# Reading a nanobody interface on a GNAT acetyltransferase, one substitution at a time

The target is a GNAT domain-containing protein from Proteiniborus ethanoligenes, a member of a family that transfers acetyl groups from acetyl-CoA. The binder is a nanobody. Everything said here about structure and binding comes from computer prediction; none of it has been tested in a laboratory.

Target sequence: MLIARKAKDAKDNNEMLNILKQNYIDCNIENSSLSYIIEEDNNIIGGCNFYFIKDNAVINFLVIDKNKTGEKIGDGLLRAVLNYCLINGIKNAYFLGNNQYFIKKGFREEREFNKDVFEKTDKKSDTVLVCNIEKFLSKKCCP

Starting nanobody: QVQLQESGGGLVQPGGSLRLSCAASGTIGSIPQIGWYRQAPGKERELVASIVRNGDTDYAESVEGRFTISRDNVKNTLYLQMNSLKPEDTAMYYCRDIPYGSWGQGTQVTVSS

Here is the predicted structure of the unmutated complex.
């Protein structure tokens, strides 16, 4: 049984860090950030870390355990995160970097950088991907 | 741009309680994530408690069970109820639009034996 939920304690964060290491991703989880995890039968198999800037979210990473790969697991996690963003008044989700998963899911390259997002982040990137959350979630899940 | 002003700090004995207030100049309910940081002398600022717009809360492990964050959207005020205070809770406390809001002057909490 797959369950996506907000990360709530150090155990959740430590398991997410283990998955990052498995994928050779060198990221820290800031205490001020928010995370969702996805569990299979009480085992954490993925996570997504993000934070808010005004009515925007910035996704730091979305990772799935390499031994549990499948687009449906990542899609379910992303959809849960974007729904959480929407209920918190967030209109757009950003990823700072060139990432084919997000592009494939309908994130598009932003031509005119959002000053609120760009000026407030420490991370610099030549590519900024953006998704309108309400439009993303209005699509029917799974044809 | 919402401006935030901290108040309610003071001197208390161990085991005592304080309630900190953070008055907002605008609509506090429009801030997606807001919370309290603290900074003890010689240490970095650390997030103590946060609340997101939908009401979800998060707490640092060192204060969980003792501190309660709450938000009053009518009064445009964020609160931190601090119970069972310990000398280790001594710090300057700041409220902040998380993660990149401006820092205010803070309010001093001193817990002395």
């Amino acid at each position: 049984m797959l369950i996506a939920r907000k990360a709530k304690d150090a155990k959740d964060n430590n398991e997410m860090l283990n998955i990052l290491k498995q994928n050779y991703i060198d990221c820290n989880i800031e205490n001020s950030s928010l995370s969702y995890i996805i569990e299979e039968d009480n085992n954490i198999i993925g996570g997504c870390n993000f934070y808010f800037i005004k009515d925007n979210a910035v996704i730091n990473f979305l990772v799935i355990d390499k031994n549990k790969t499948g687009e449906k697991i990542g899609d379910g996690l992303l959809r849960a995160v974007l729904n959480y963003c929407l209920i918190n008044g967030i209109k757009n989700a950003y990823f700072l970097g060139n990432n084919q998963y997000f592009i494939k899911k309908g994130f598009r390259e932003e031509r005119e950088f959002n000053k609120d997002v760009f000026e407030k982040t420490d991370k610099k990137s030549d590519t900024v991907l953006v998704c309108n959350i309400e439009k993303f979630l209005s699509k029917k899940c799974c044809p | 741009q919402v401006q935030l002003q901290e108040s309610g700090g003071g001197l208390v004995q161990p085991g005592g309680s304080l309630r900190l207030s953070c008055a907002a100049s605008g609509t506090i309910g429009s801030i997606p994530q807001i919370g309290w940081y603290r900074q003890a002398p010689g240490k970095e600022r650390e997030l103590v408690a946060s609340i997101v717009r939908n009401g979800d809360t998060d707490y640092a492990e060192s204060v969980e069970g003792r501190f309660t964050i709450s938000r009053d959207n009518v009064k445009n005020t964020l609160y931190l109820q601090m119970n069972s205070l310990k000398p280790e809770d001594t710090a300057m406390y700041y409220c902040r639009d998380i993660p990149y809001g401006s820092w205010g002057q803070g309010t001093q909490v001193t817990v002395s034996s």

Residues are numbered sequentially along each chain. In the starting model, CDR1 places P32 against the target's F52 and I90, and Q33 against L34. Framework residue L47 rests on N31 and S32. CDR2 contributes V52 (near L34 and N88), R53 and N54 (both bonded to N88 through their backbones), D56 (touching K6, hydrogen-bonded to Y84) and D58 (salt bridge to K6). In CDR3, I98 meets S32, P99 meets Y51, and Y100 lies over Y51, I53 and K120.

Each round changes the parent sequence, meaning the best design so far. A variant becomes the new parent only if it is predicted to bind better.

## Round 1: D56K

Would the D56K variant be preferred over the parent sequence for engaging the target?

Result: No, the parent is predicted to bind far better. In CDR2, D56 touches the target's K6 and hydrogen-bonds to Y84. With lysine there, the model finds no reliable placement. A likely reason is charge: an acid beside K6 becomes a second positive group.

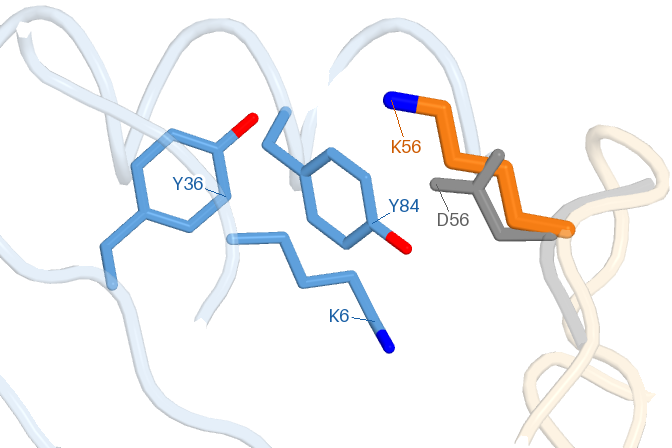
D56K, laid onto the parent's pose, with the old side chain gray, the new one orange and target residues K6, Y36 and Y84 blue. Here and below, any dashes link polar atoms that lie close in one sampled model; the text follows the consensus of the predictions, so the two can differ.

## Round 2: P32L

Pick the right word for the P32L variant's predicted binding: stronger or weaker?

Result: Weaker, by a plain margin. Leucine, in CDR1, keeps proline's contacts with F52 and I90 and adds N88. Elsewhere, though, Q33 loses L34, R53 loses its backbone hydrogen bond to N88, and Y100 loses Y51. Perhaps the bulkier side chain is accommodated only at its neighbors' expense.

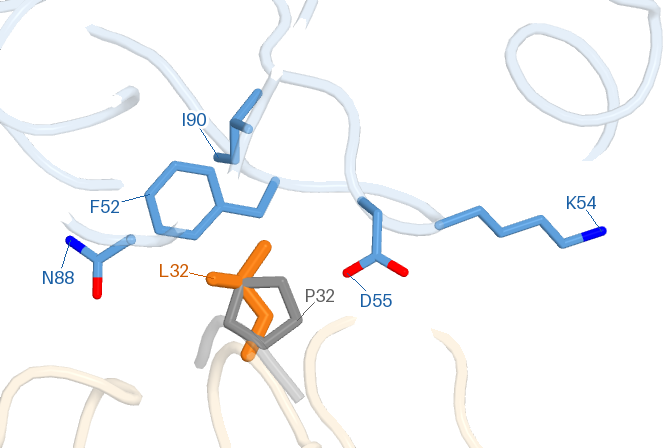
P32L beside target residues F52, K54, D55, N88 and I90.

## Round 3: R53T, D56W and D58L

Would R53T, D56W and D58L together be considered an affinity-maturing change?

Result: No, the trio is predicted to erode affinity severely. All three sit in CDR2, where the parent has R53 on N88, D56 on K6 and Y84, and D58 in a salt bridge with K6. The variant has no dependable pose. Removing both acids near K6 probably hurts, but the shares of blame can't be separated.

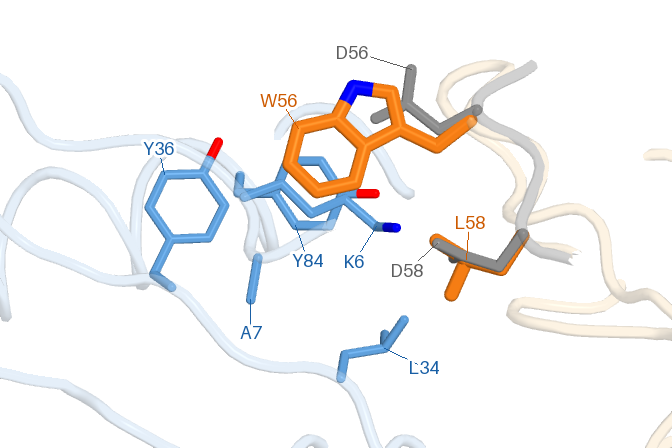
D56W and D58L, laid onto the parent's pose, near target residues K6, A7, L34, Y36 and Y84.

## Round 4: V52T

Would the V52T variant be preferred over the parent sequence?

Result: Yes, it is predicted to bind better. This CDR2 residue keeps its contact with L34 but gives up N88. Around it, R53 reaches G89, N54 gains a hydrogen bond to N88, and D56 packs against Y84. Threonine is close to valine in size, which may let the loop keep its place. T52 joins the parent sequence.

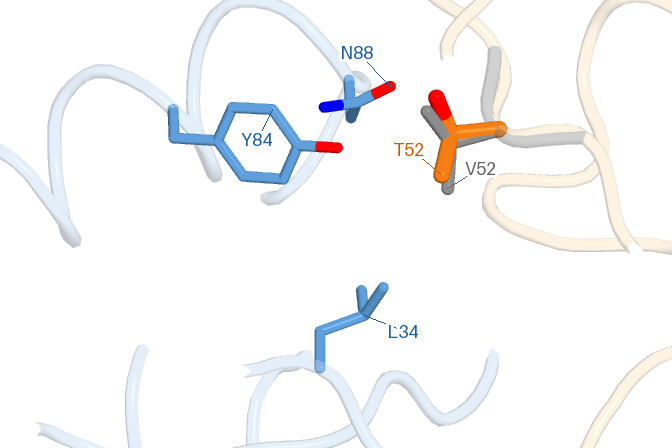
V52T with target residues L34, Y84 and N88.

## Round 5: Q33I, T57Y and Y100F

Is the predicted binding of the Q33I, T57Y and Y100F variant stronger or weaker?

Result: Weaker, by a large margin. In the parent, Q33 (CDR1) lies on L34, T57 (CDR2) has no steady contact, and Y100 (CDR3) covers I53 and K120. The variant yields no trustworthy pose, so the contacts can't show which substitution is responsible.

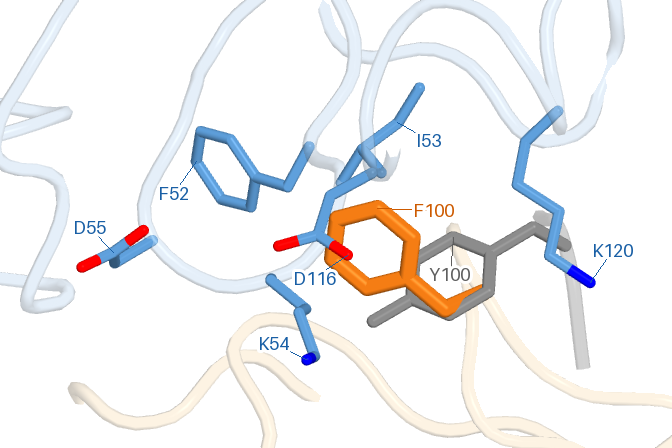
Y100F, laid onto the parent's pose, near target residues F52, I53, K54, D55, D116 and K120.

## Round 6: T52R, D56P and I98E

Would combining T52R, D56P and I98E count as affinity maturation?

Result: No, affinity is predicted to drop sharply. T52 and D56 are in CDR2, facing L34 and the K6/Y84 pair; I98 is in CDR3, on S32. The model can't place the variant with confidence. Losing the negative charge at 56 is a plausible contributor, as D56K also fared badly, but the other two changes may matter too.

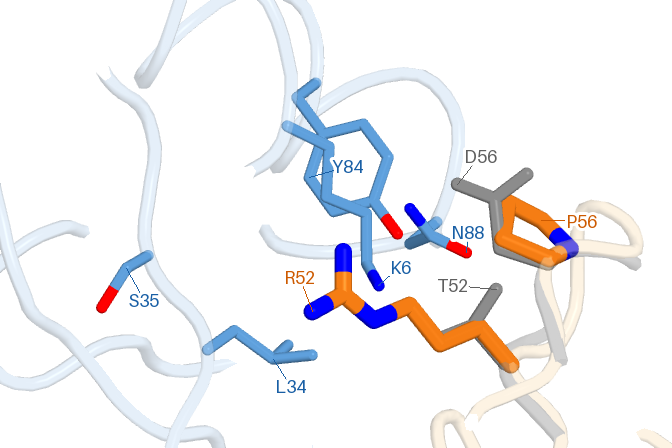
T52R and D56P, laid onto the parent's pose, near target residues K6, L34, S35, Y84 and N88.

## Round 7: N54Q

Would the N54Q variant be favored over the parent sequence for engaging the target?

Result: No, the parent is predicted to bind far better. In CDR2, N54 packs on I87 and N88 and hydrogen-bonds to N88 through both backbone and side chain. Glutamine keeps I87 and the backbone bond but loses the rest. Its extra length may suit this spot poorly.

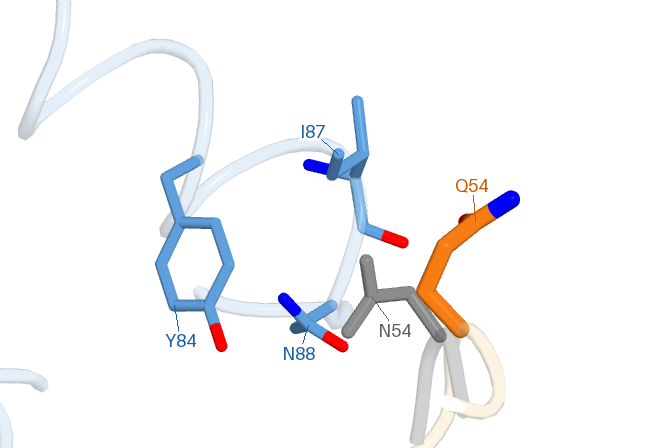
N54Q beside target residues Y84, I87 and N88.

## Round 8: R53S, N54D and I98P

Stronger or weaker: which describes the predicted binding of the R53S, N54D and I98P variant?

Result: Weaker, and by a lot. R53 and N54 are the CDR2 pair gripping N88, while I98 in CDR3 touches S32. No convincing pose emerges for the variant. With a charge removed at 53, one added at 54 and a shape change at 98, the cause stays open.

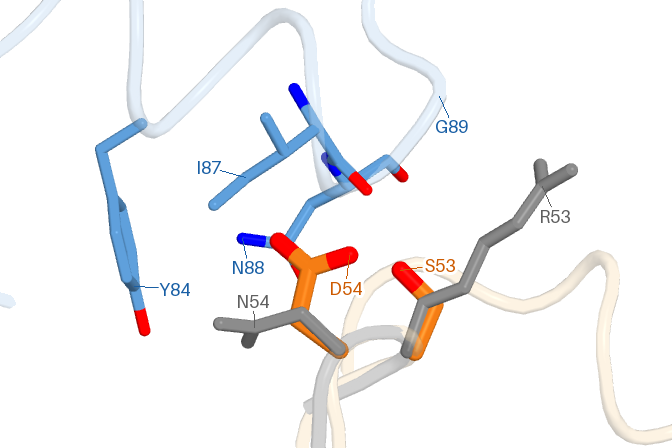
R53S and N54D, laid onto the parent's pose, near target residues Y84, I87, N88 and G89.

## Round 9: S30R, T52V and N54A

Would S30R, T52V and N54A together be considered an affinity-maturing change?

Result: Yes, the set is predicted to mature affinity by a large margin. R30, in CDR1, has no steady target contact, as before. V52 regains N88 while keeping L34. A54 loses the side-chain bond and packing to N88 but keeps I87 and the backbone bond.

Elsewhere, Q33's side chain bonds to the backbone of S32 and P99 reaches F52, while Q33's packing on L34, D56's on Y84 and I98's on S32 fade. R96 also comes near K120, a pairing of like charges. Alanine's small size may help at 54, but no single change can be credited. All three are carried forward, so position 52 is valine again.

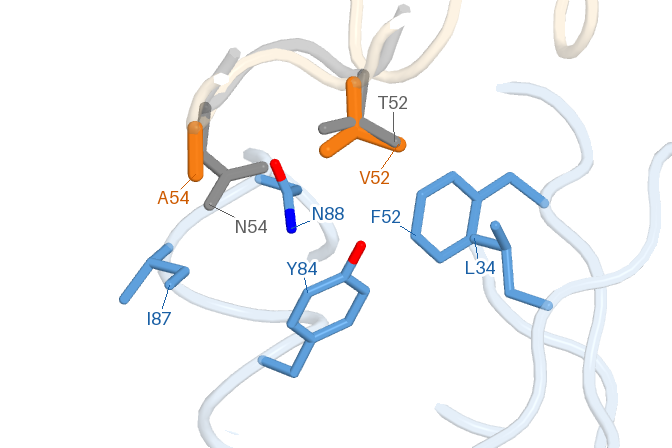
T52V and N54A with target residues L34, F52, Y84, I87 and N88.

## Round 10: P32Y, P99K and Y100K

Would the P32Y, P99K and Y100K variant be preferred over the parent sequence?

Result: No, the parent is predicted to be much the better binder. P32 (CDR1) rests on F52 and I90. In CDR3, P99 packs on F52, I53 and K54 and shares a backbone hydrogen bond with K54, which Y100 also touches. The variant has no credible pose. Two new lysines near K54 would probably be repelled, though P32Y can't be cleared.

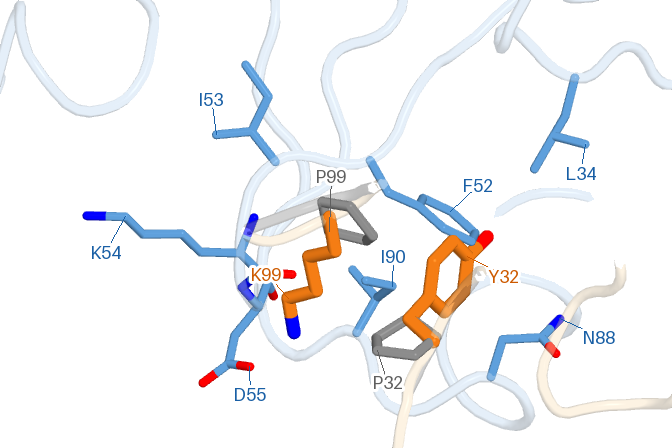
P32Y and P99K, laid onto the parent's pose, near target residues L34, F52, I53, K54, D55, N88 and I90.

## Round 11: V52W, D58S and P99L

Choose a word for the predicted binding of the V52W, D58S and P99L variant: stronger or weaker?

Result: Weaker, with a large loss. The parent has V52 on L34 and N88, D58 in a salt bridge with K6 (both CDR2), and P99 in CDR3 against F52, I53 and K54. The variant can't be placed reliably. Serine can't replace D58's charge, a possible factor among three.

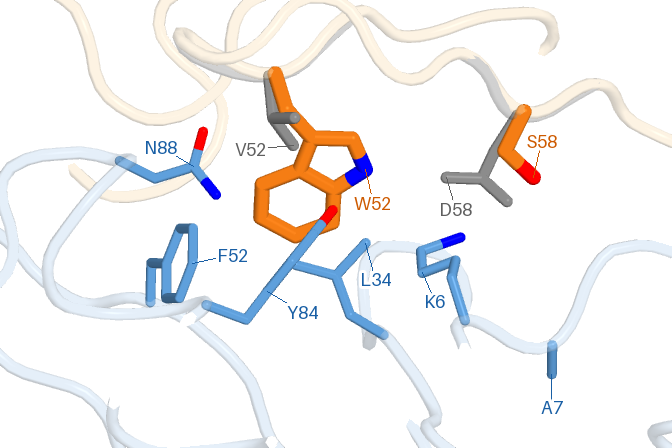
V52W and D58S, laid onto the parent's pose, near target residues K6, A7, L34, F52, Y84 and N88.

## Round 12: P99S

Would P99S be considered an affinity-maturing change?

Result: No, affinity is predicted to stay about flat. This CDR3 residue loses its packing on F52, I53 and K54 but keeps the backbone-to-backbone hydrogen bond with K54, and D56 regains contact with Y84. The retained bond may be why so little changes. P99 stays in the parent.

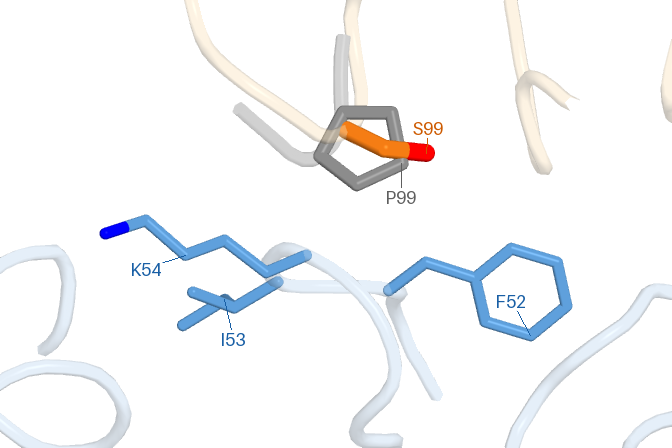
P99S beside target residues F52, I53 and K54.

## Round 13: I98R

Would the I98R variant be chosen over the parent sequence?

Result: No, the parent is predicted to bind better. I98, in CDR3, only grazes S32. Arginine packs on K54, putting two positive charges close together, a likely penalty. D56 gains a salt bridge with K6, yet Q33 loses its bond to S32 and V52 its contact with L34.

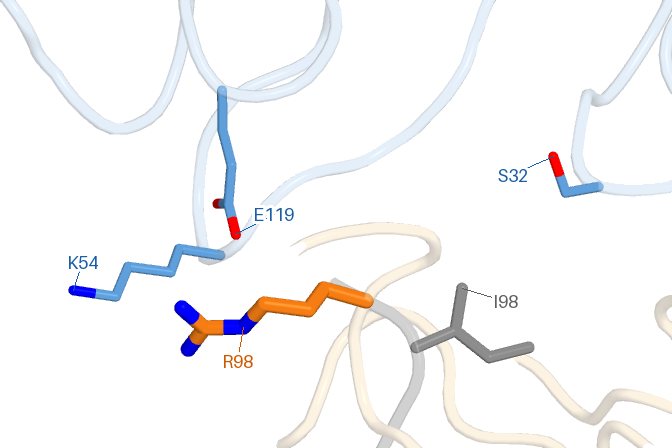
I98R with target residues S32, K54 and E119.

## Round 14: R53Y

Is the R53Y variant's predicted binding stronger or weaker?

Result: Weaker, by a wide margin. Tyrosine at this CDR2 position keeps the backbone bond and the packing on N88 but loses G89. Q33 also gives up its bond to S32, though it regains L34. The loss of arginine's charge may matter, but these contacts don't fully explain so large a drop.

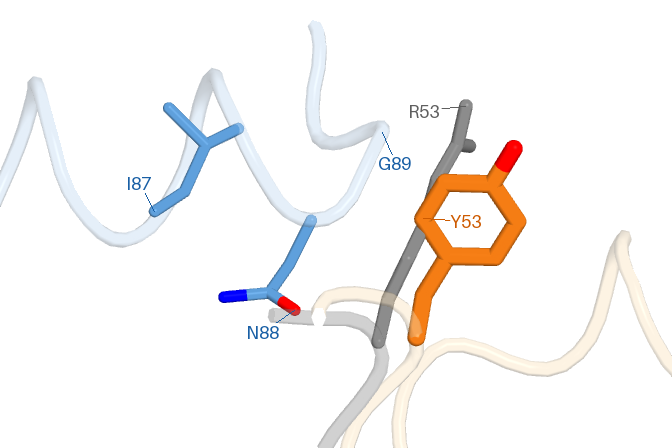
R53Y near target residues I87, N88 and G89.

## Round 15: V52P, A54V and I98L

Would V52P, A54V and I98L together mature affinity?

Result: No, they are predicted to erode it badly. V52 (on L34 and N88) and A54 (on I87, backbone-bonded to N88) are in CDR2; I98 is at the CDR3 edge by S32. The variant gives no firm pose. Valine's added bulk at 54 is one suspect, but nothing isolates it.

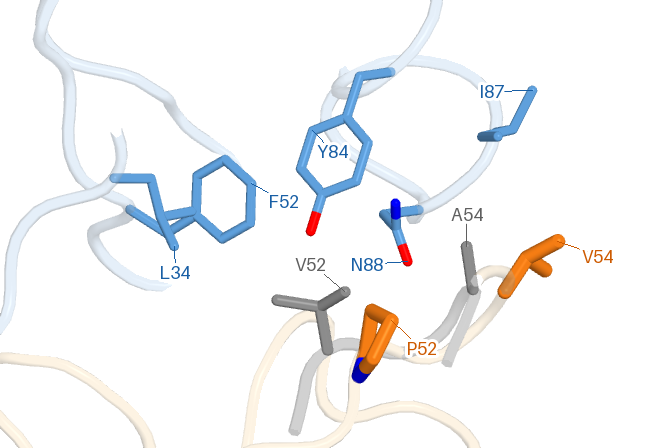
V52P and A54V with target residues L34, F52, Y84, I87 and N88.

## Round 16: D56F

Would the D56F variant be preferred for engaging the target?

Result: No, the parent is predicted to bind far better. D56, in CDR2, hydrogen-bonds to Y84. Phenylalanine has neither a charge nor a polar group to offer there, the probable problem, and the model finds no secure pose.

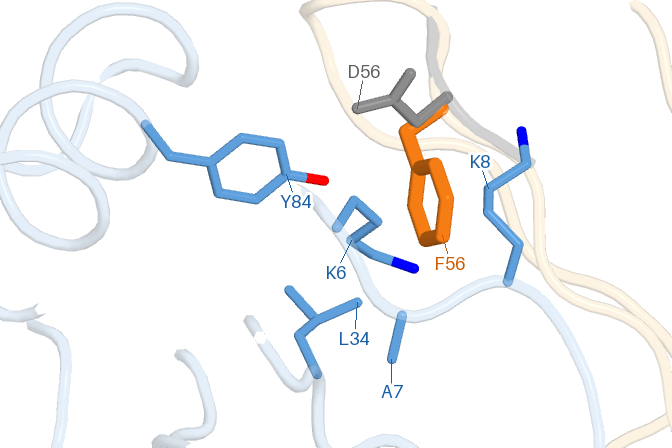
D56F, laid onto the parent's pose, near target residues K6, A7, K8, L34 and Y84.

## Round 17: P32S

Stronger or weaker: which fits the P32S variant's predicted binding?

Result: Weaker, by a large margin. In CDR1, serine keeps F52 and its side chain bonds to K54's backbone, but I90 is lost. D56 gains a salt bridge with K6 and Y100 gains I53 and K120, while P99 loses F52 and L47 loses N31. Serine's smaller nonpolar surface may be the cost.

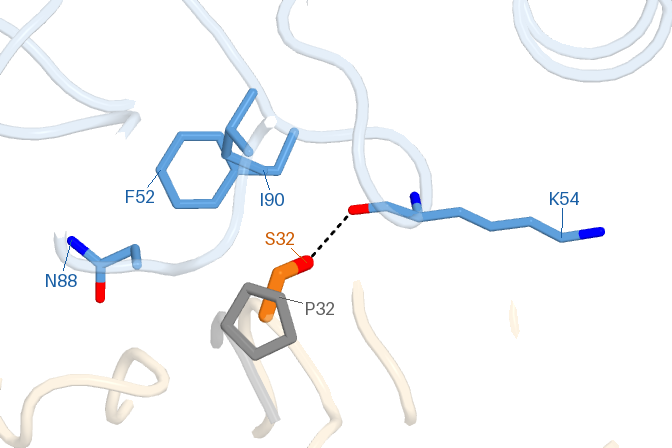
P32S beside target residues F52, K54, N88 and I90.

## Round 18: R53Y, P99T and Y100F

Would R53Y, P99T and Y100F be considered an affinity-maturing change?

Result: No, affinity is predicted to fall steeply. R53 holds N88 and G89 from CDR2; P99 and Y100 meet K54 from CDR3. The variant has no reliable pose. R53Y was already harmful alone, so it may account for much of this, but the roles of P99T and Y100F remain unresolved.

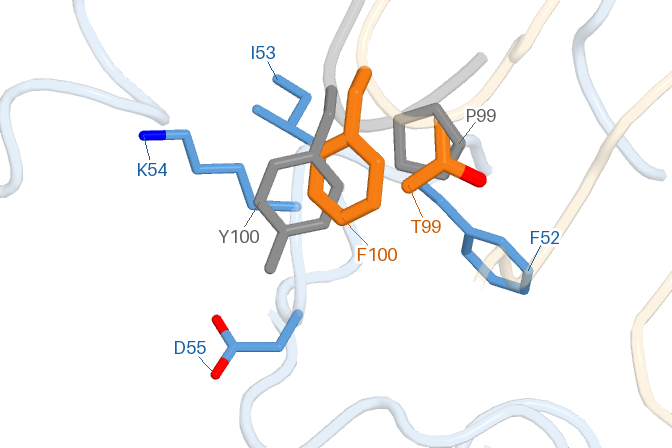
P99T and Y100F with target residues F52, I53, K54 and D55.

## The best design

The best design is the one from the S30R, T52V and N54A round, predicted to bind far better than the start. Because V52 was restored, it differs from the starting sequence only by S30R and N54A.

Final nanobody: QVQLQESGGGLVQPGGSLRLSCAASGTIGRIPQIGWYRQAPGKERELVASIVRAGDTDYAESVEGRFTISRDNVKNTLYLQMNSLKPEDTAMYYCRDIPYGSWGQGTQVTVSS

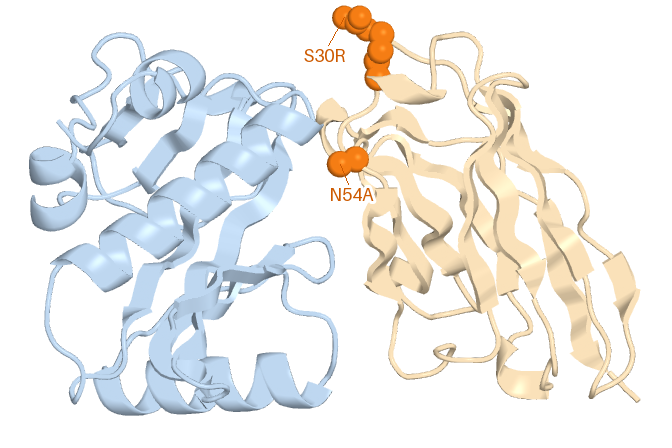
The whole final complex, with the target pale blue, the binder pale orange, and the side chains that differ from the start shown as orange spheres.

## What this target wants from a binder

The predictions favor a CDR2 that is acidic at one end and compact in the middle. D56, facing K6 and Y84, has the clearest support: lysine and phenylalanine each fail there alone. D58 pairs with K6, and keeping it looks sensible, though it was replaced only in groups.

At 52, valine and threonine both appear in improved designs, while arginine, tryptophan and proline appear only in failed combinations. At 53, arginine is favored, and tyrosine alone is costly. At 54, small alanine belongs to the best design, whereas longer glutamine is harmful in the earlier parent.

In CDR1, P32 suits the nonpolar patch of F52 and I90 better than leucine or serine. In CDR3, position 99 tolerates serine, so its backbone bond to K54 may count for more than its side chain. Isoleucine is preferred to arginine at 98. Q33 and Y100 are best kept, with less certainty, since they changed only in company.

The main thing to avoid is new positive charge near K6 or K54. Bulk in the middle of CDR2 also looks risky. R30 touches nothing steadily, so its contribution remains an open question.